The target is a response regulatory domain-containing protein from Limisphaerales, possibly a single domain of it. The site is a largely helical, hydrophobic surface with adjoining loops, and the binder is an 85-residue helical minibinder. The structures and binding effects described here may be plausible, but all are computed rather than measured.

Target sequence: MAYELEFFSLTDKPALVAVSTLEWQARVLGVLDSMGYKIHVAQNHQDFINRFTQFMYQIVVIEELFDCTKPEENQALQFVQNLPMNMRRHAVIILLSDRFTTMSPMHAFAQSVHAVIASSEFNMLEPLFQRVINDNNLFLAPFRQASEQVAQSRSE

Starting binder, the initial lead: MSERERAAELRAGAAEMAARLSMGGVTLLQAARAFGYPITREEFRRMSVDEREELFVDIYERHGDILARQDPEEDPEDFFRRYRR

The two are predicted to dock like this:
């Protein structure tokens, strides 16, 4: 398993899944596989942290009760929540929990993640994942374009 | 416009701002403490989902003009250092 973490190709779409509820994990894995992701499954909080810091995952799916019985015990979620932006901006982070309203921007913001999805919406995981990815890409495009214009102005 | 319609518009604007700030790496607790809300990390962890929502709606209502200047490419701590009151 460790050598797989070191061998992503340029065309791979890396995904990291931190889900301990087996029914939920199976649905997430099936959806991510259908979307063409190369999936790594974290076994526990420390394994999640090791994998996340070693590779540039495009999408990260975390269950609120991953490897714990209380949300405040989820060290994987806490790690991402406390990480400086430059260390996590590369990944879309999605939190799975029945405590939240699916796709609520305020719930996601309060949790320092890109999106929250409740299990009642798991029949729609693929379009929801794609929406989060698309929204994140559209959000960053104007800032990337503005940076390029400033660079051009300074060179001229 | 009725008071209910104004409250709904405020909450819609707050939700749009939350999506922007989230992508810029701003956290709700960080913003609250930067604007002088006396909330500890432990108190924040105990807040319900509804309480966190109302907290952000209040921050947005009072400081939305400042929040709108946040650049997602800038470190949030550097941003808040310039606008802290």
């Amino acid at each position: 398993m460790a050598y797989e973490l070191e061998f992503f190709s340029l065309t791979d779409k890396p995904a990291l899944v931190a889900v301990s509820t087996l029914e939920w994990q199976a649905r997430v894995l099936g959806v991510l596989d259908s979307m063409g992701y190369k999936i790594h499954v974290a076994q526990n909080h420390q394994d999640f942290i090791n994998r996340f810091t070693q590779f540039m995952y495009q999408i990260v799916v975390i269950e609120e009760l991953f490897d714990c019985t209380k949300p405040e015990e989820n060290q994987a979620l806490q790690f991402v929540q406390n990480l400086p932006m430059n260390m996590r901006r590369h990944a879309v982070i999605i939190l799975l929990s029945d405590r939240f309203t699916t796709m609520s921007p305020m719930h996601a913001f309060a949790q320092s993640v890109h999106a929250v999805i409740a299990s009642s919406e798991f029949n729609m995981l693929e379009p929801l994942f794609q929406r989060v990815i698309n929204d994140n890409n559209l959000f960053l495009a104007p800032f990337r374009q503005a940076s390029e214009q400033v660079a051009q102005s300074r060179s001229e | 416009m009725s008071e209910r319609e104004r409250a709904a518009e405020l909450r819609a604007g707050a939700a749009e701002m939350a999506a922007r700030l989230s992508m810029g790496g701003v956290t709700l607790l960080q913003a609250a403490r930067a604007f002088g809300y006396p909330i500890t990390r432990e108190e924040f962890r105990r807040m319900s989902v509804d309480e966190r929502e109302e907290l952000f709606v209040d921050i947005y209502e009072r400081h939305g003009d400042i929040l709108a200047r946040q650049d997602p490419e800038e470190d949030p701590e550097d941003f808040f250092r310039r606008y802290r009151r």

The first trial substitutes L to N at position 28, in the binder's second helix, and the model says this weakens the interface. L28 rests against target F109 and A110, whereas asparagine keeps only F109. Binder T27 gains contact with target S112, but a polar amide probably suits this nonpolar patch poorly.

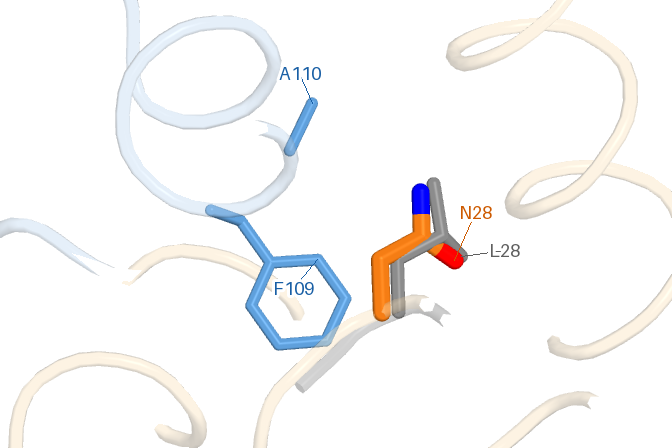
L to N at position 28 beside target F109 and A110, with the old side chain gray, the new one orange and target residues blue. These views use one predicted model apiece and draw its polar contacts as dashes; only those that persist from model to model count as bonds in the text.

Combining L to I at position 21 with L to A at position 28 seems, in prediction, strongly unfavorable to binding. Both leucines contact target F109, and the variant has no reliable placement on the target. Reshaping one and shortening the other may undo that packing, though their effects cannot be separated.

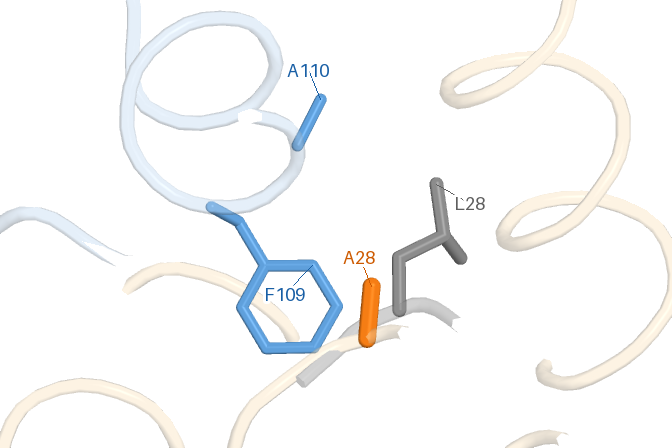
L to A at position 28, with target F109 and A110.

With F to V at position 44 and E to N at position 53, predicted binding moves downward. In the third helix, valine loses the faint contact of F44 with target A110. In the fourth, asparagine meets target M106 as glutamate does. These small differences do not identify the cause.

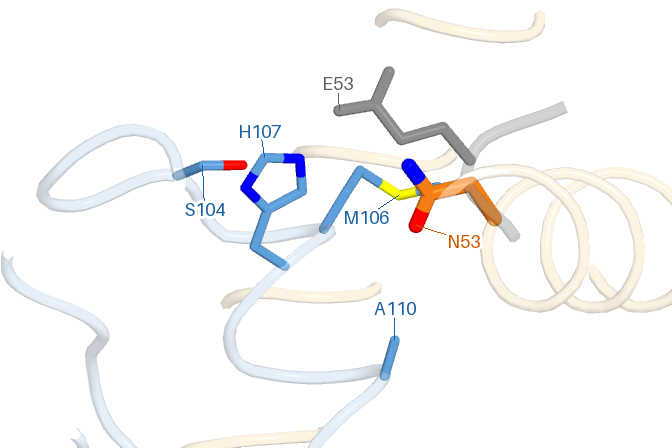
E to N at position 53, with target M106 and H107.

The variant with A to E at position 15 has a predicted affinity similar to the current lead's. This first-helix residue extends its reach from target P105 to include M106, while binder T27 and P76 gain target S112 and M85. The extra contact brings no clear benefit, and the substitution is not kept.

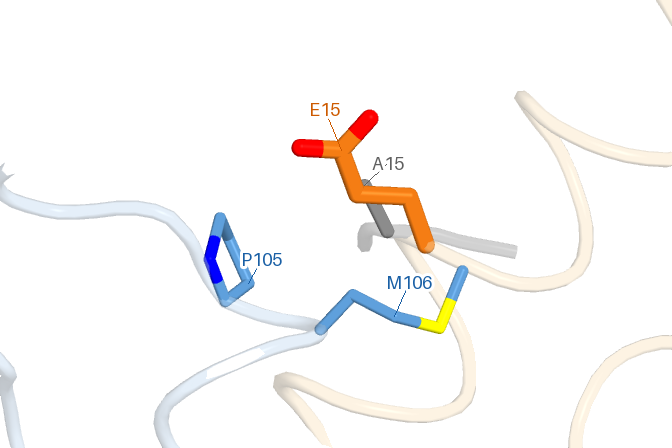
A to E at position 15, with target P105 and M106.

After A to Y at position 18 and V to Q at position 26, computed binding is sharply reduced. Binder A18 fits against target M106 and F109, and V26, in a loop, also meets F109. No dependable complex emerges, perhaps because tyrosine is too bulky, glutamine too polar, or both.

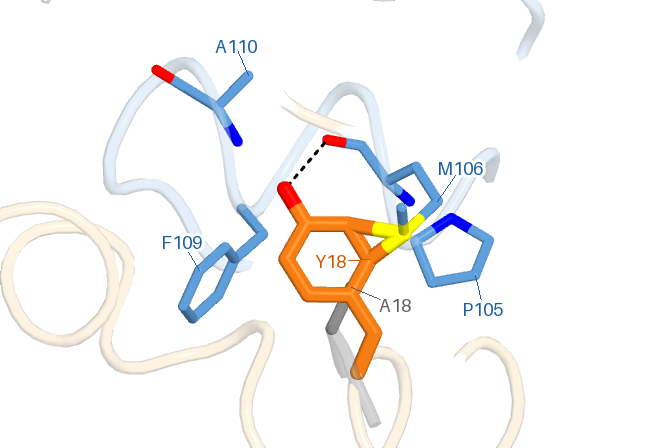
A to Y at position 18, with target M106 and F109.

The model indicates that L to I at position 28 weakens the interface. Isoleucine still reaches target F109 and A110, but binder V26 loses F109 and binder V49 loses target H107. Since hydrophobicity is preserved, shape appears to matter: branching nearer the backbone may disturb the surrounding fit.

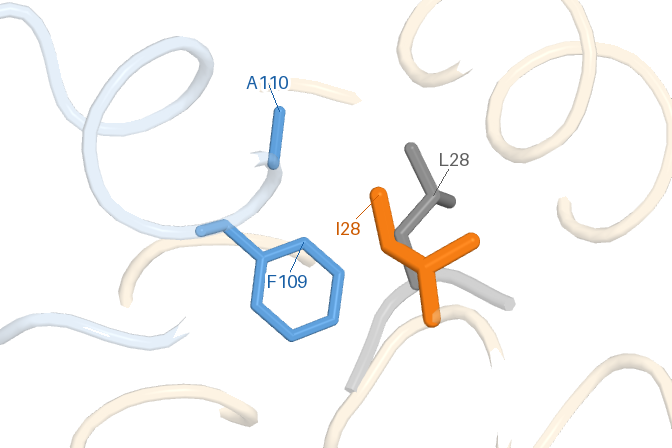
L to I at position 28, with target F109 and A110.

Placed in the current lead, E to V at position 53 appears favorable to predicted binding. Both residues lie against target M106, so the likely gain comes from giving methionine a nonpolar partner in place of a charged one. This variant becomes the current lead.

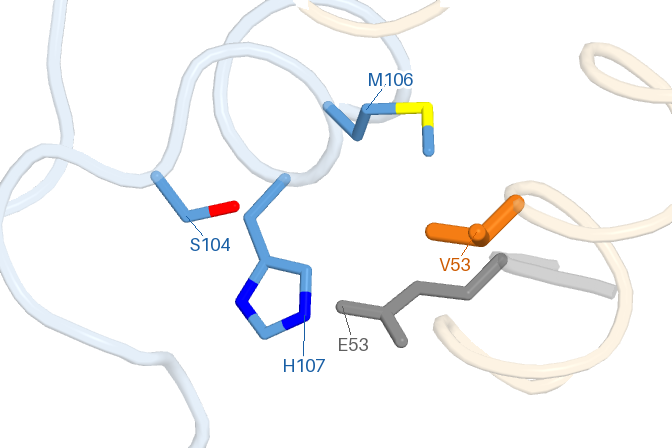
E to V at position 53, with target M106 and H107.

Following L to N at position 21, modelled binding falls steeply. Asparagine stays against target F109, and binder D71 gains target F143. An amide at this first-helix position probably pays for shedding water without replacing leucine's hydrophobic contact with the ring.

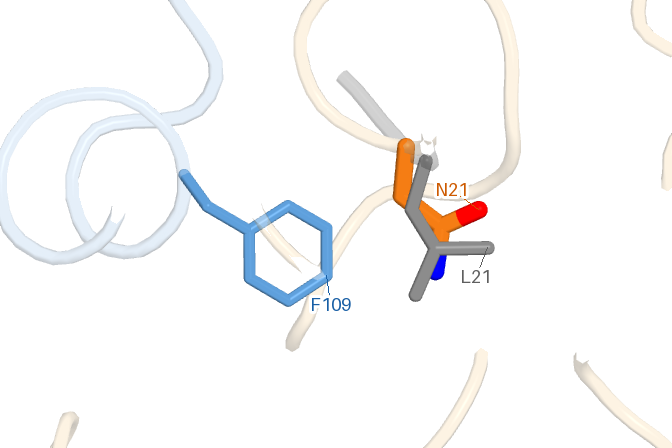
L to N at position 21, with target F109.

For A to L at position 19, expected affinity is similar to that of the current lead. Either side chain only grazes target P105, although binder E73 gains target F143. This first-helix position seems too peripheral for added bulk to help, so alanine stays.

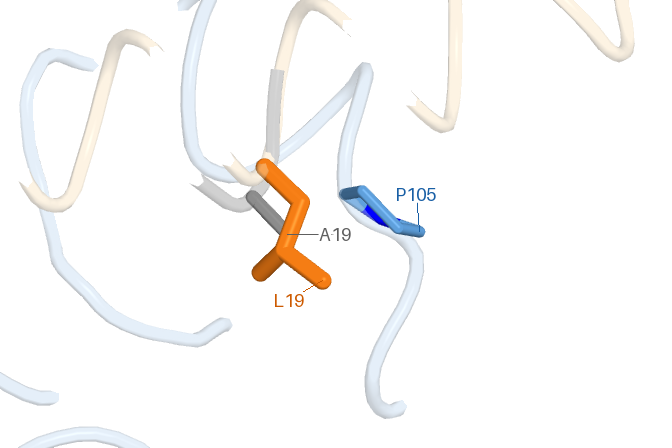
A to L at position 19, with target P105.

Predicted binding after R to E at position 41 and V to I at position 49 is improved. In the third helix, glutamate gives up arginine's hydrogen bond to target N82 and finds no stable partner. In the fourth, isoleucine retains valine's contacts with target F100 and H107, perhaps filling the space better. Binder A18 and E73 also gain target P105 and F143. Neither substitution can be credited alone, and both enter the current lead.

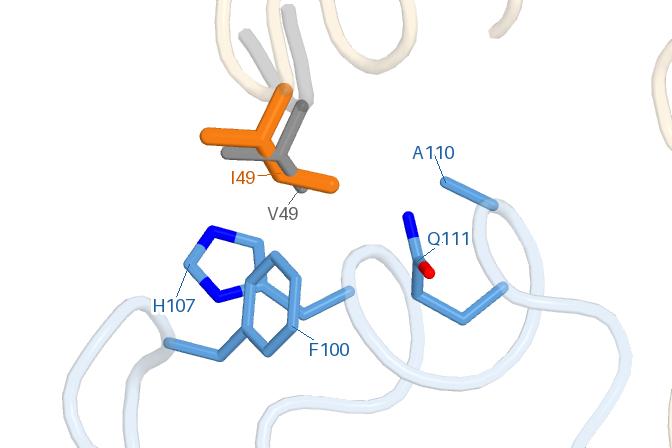
V to I at position 49, with target F100 and H107.

According to the model, L to K at position 28 together with E to R at position 73 greatly weakens the interface. The bound arrangement becomes uncertain. Lysine would bring charge to target F109 and A110, consistent with the earlier sensitivity of position 28, but the charge reversal in the binder loop beside target F143 may also contribute.

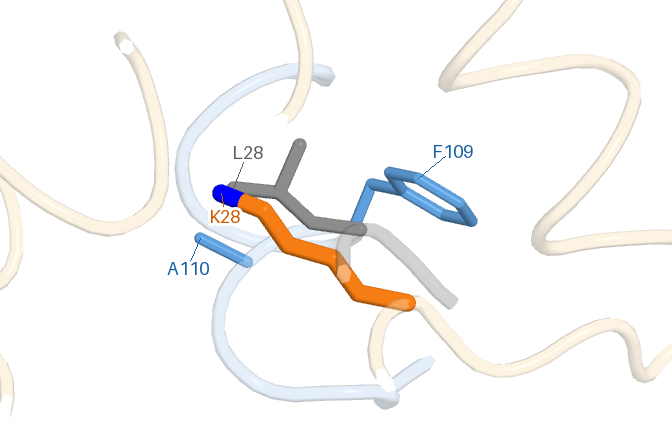
L to K at position 28, with target F109 and A110.

Substituting F to Y at position 44 seems inconsequential for predicted binding. Tyrosine turns a marginal contact with target A110 into a hydrogen bond to its backbone. That bond may merely replace one made with water, and the current lead keeps phenylalanine.

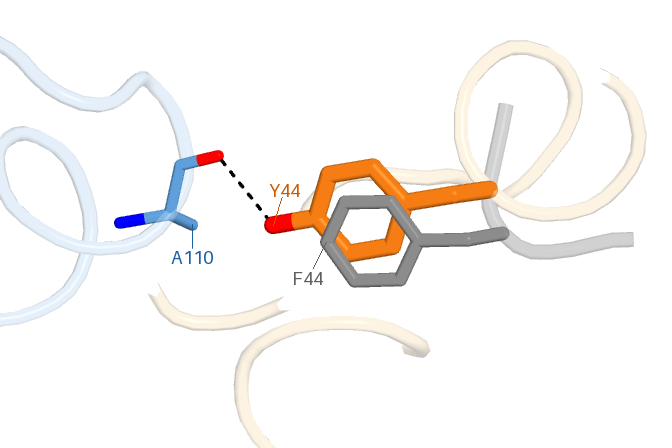
F to Y at position 44, with target A110.

Per the model, G to A at position 24 moves binding upward. Glycine, late in the first helix, only skims target M85, R89 and F139, whereas alanine settles against F139. Its methyl group plausibly adds nonpolar contact and steadies the helix. The current lead takes this substitution.

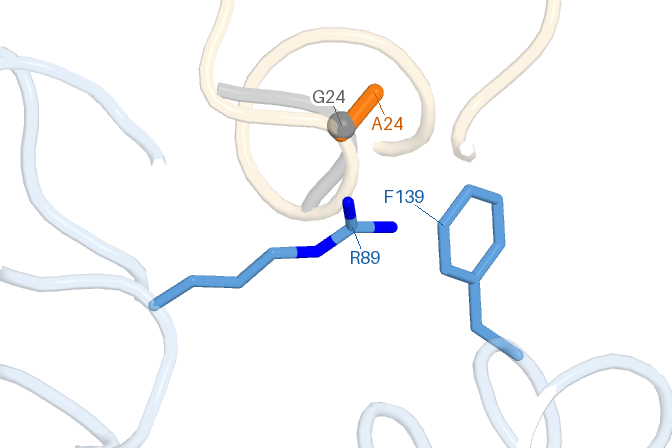
G to A at position 24, with target R89 and F139.

The variant carrying A to I at position 15 and M to I at position 23 has lower predicted affinity. Binder I15 adds target P105 to M106, and I23 adds target L140 to N136 and F139. Target M106 gains binder A14 and F56 but loses V57. Broader contact is thus no guarantee of better fit, and either branched residue could strain the first helix.

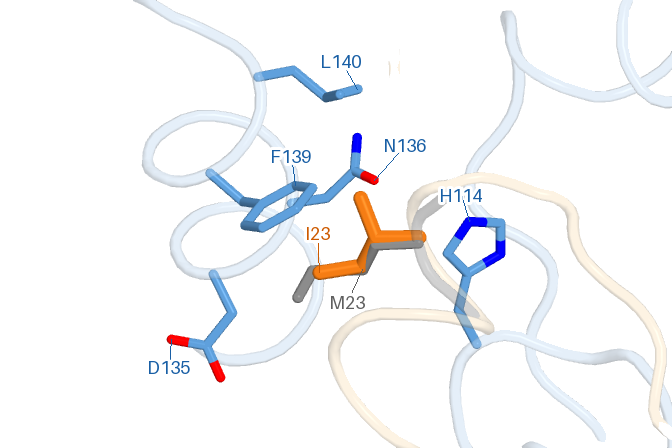
M to I at position 23, with target N136, F139 and L140.

After A to V at position 19 and F to R at position 56, computed binding is greatly reduced, and no trustworthy complex is obtained. Position 19, at the fringe near target P105, has already tolerated leucine. Suspicion therefore falls on the fourth helix, where arginine replaces an aromatic partner of target F109, although this is not tested alone.

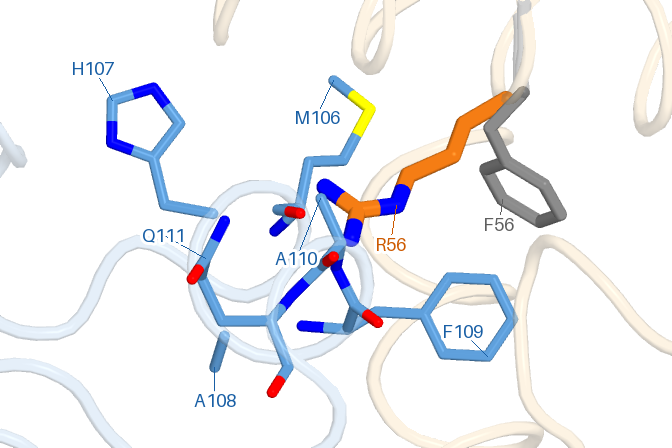
F to R at position 56, laid onto the earlier design's pose, with target M106, F109 and A110.

The model finds that A to I at position 18 with E to D at position 73 severely weakens the interface. The binder's position on the target is no longer well defined. Isoleucine may crowd target M106 and F109, as tyrosine may have, while the shorter aspartate could alter the loop's contact with target F143.

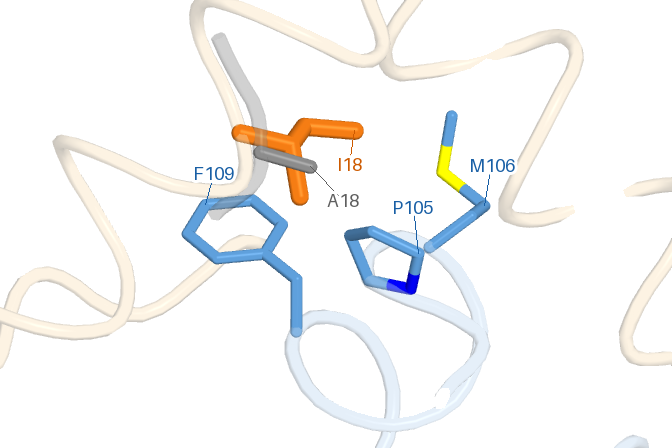
A to I at position 18, with target M106 and F109.

In the current lead, A to S at position 24 appears to make little difference to predicted binding. Serine only brushes target M85, R89 and F139, while binder S22 recovers a hydrogen bond to the backbone of target V113. This may offset the looser contact with F139. Alanine is retained.

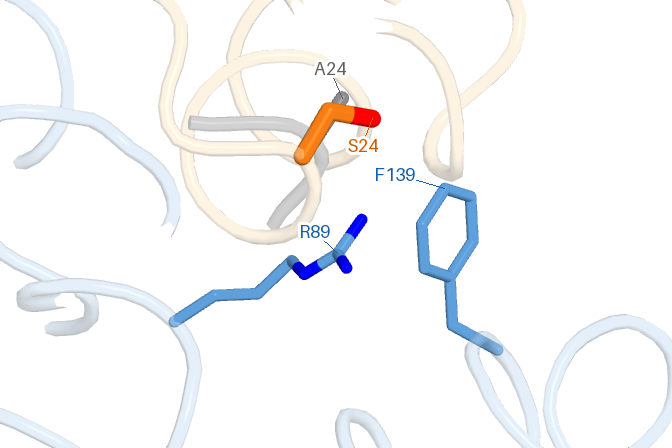
A to S at position 24, with target R89 and F139.

With L to M at position 21, modelled binding moves neither up nor down. Methionine maintains contact with target F109, and binder S22 again bonds to the backbone of target V113. Unlike asparagine, methionine preserves the nonpolar character, which probably explains the tolerance. Leucine remains in place.

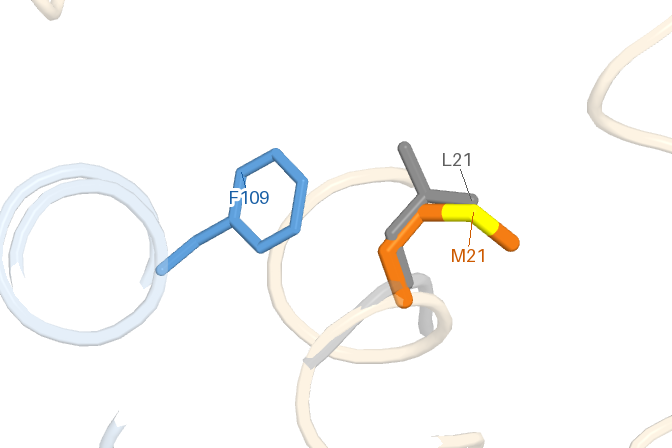
L to M at position 21, with target F109.

The best design overall carries G to A at position 24, R to E at position 41, V to I at position 49 and E to V at position 53. Its predicted binding is far better than that of the starting binder, and its interface is modelled with confidence.

Final binder: MSERERAAELRAGAAEMAARLSMAGVTLLQAARAFGYPITEEEFRRMSIDERVELFVDIYERHGDILARQDPEEDPEDFFRRYRR

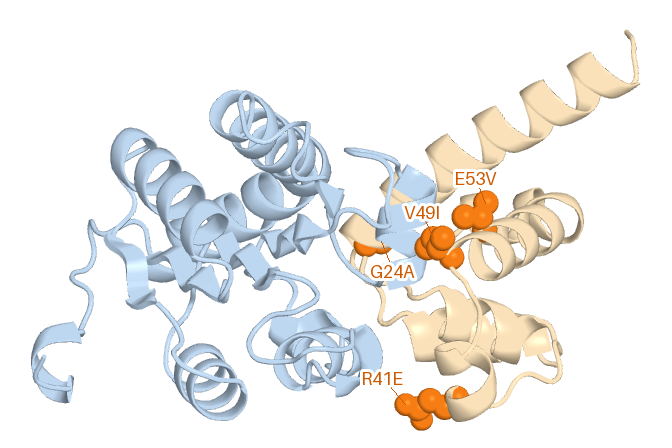
The final complex, with the target pale blue, the binder pale orange and side chains that differ from the start as orange spheres.

The predictions favor a close nonpolar fit around target M106, F109 and A110. Binder position 21 suits leucine or methionine, position 28 prefers leucine even to isoleucine, and position 53 does better with valine than glutamate. A small residue at 18 and an aromatic one at 56 also appear desirable, though that evidence comes only from paired substitutions. Binder I49 covers target F100 and H107, and R52 hydrogen-bonds to the backbone of target A110.

At the second patch, around target F139 and F143, the favored design uses binder M23, a small alanine or serine at 24, and the loop residues P72 and E73, with the P72 backbone bonding to target R89. Positions 15, 19 and 44 each tolerate a substitution without clear gain. The predictions argue against polar or charged replacements for the leucines facing target F109, probably against bulk at position 18, and against assuming that an extra contact or hydrogen bond means tighter binding.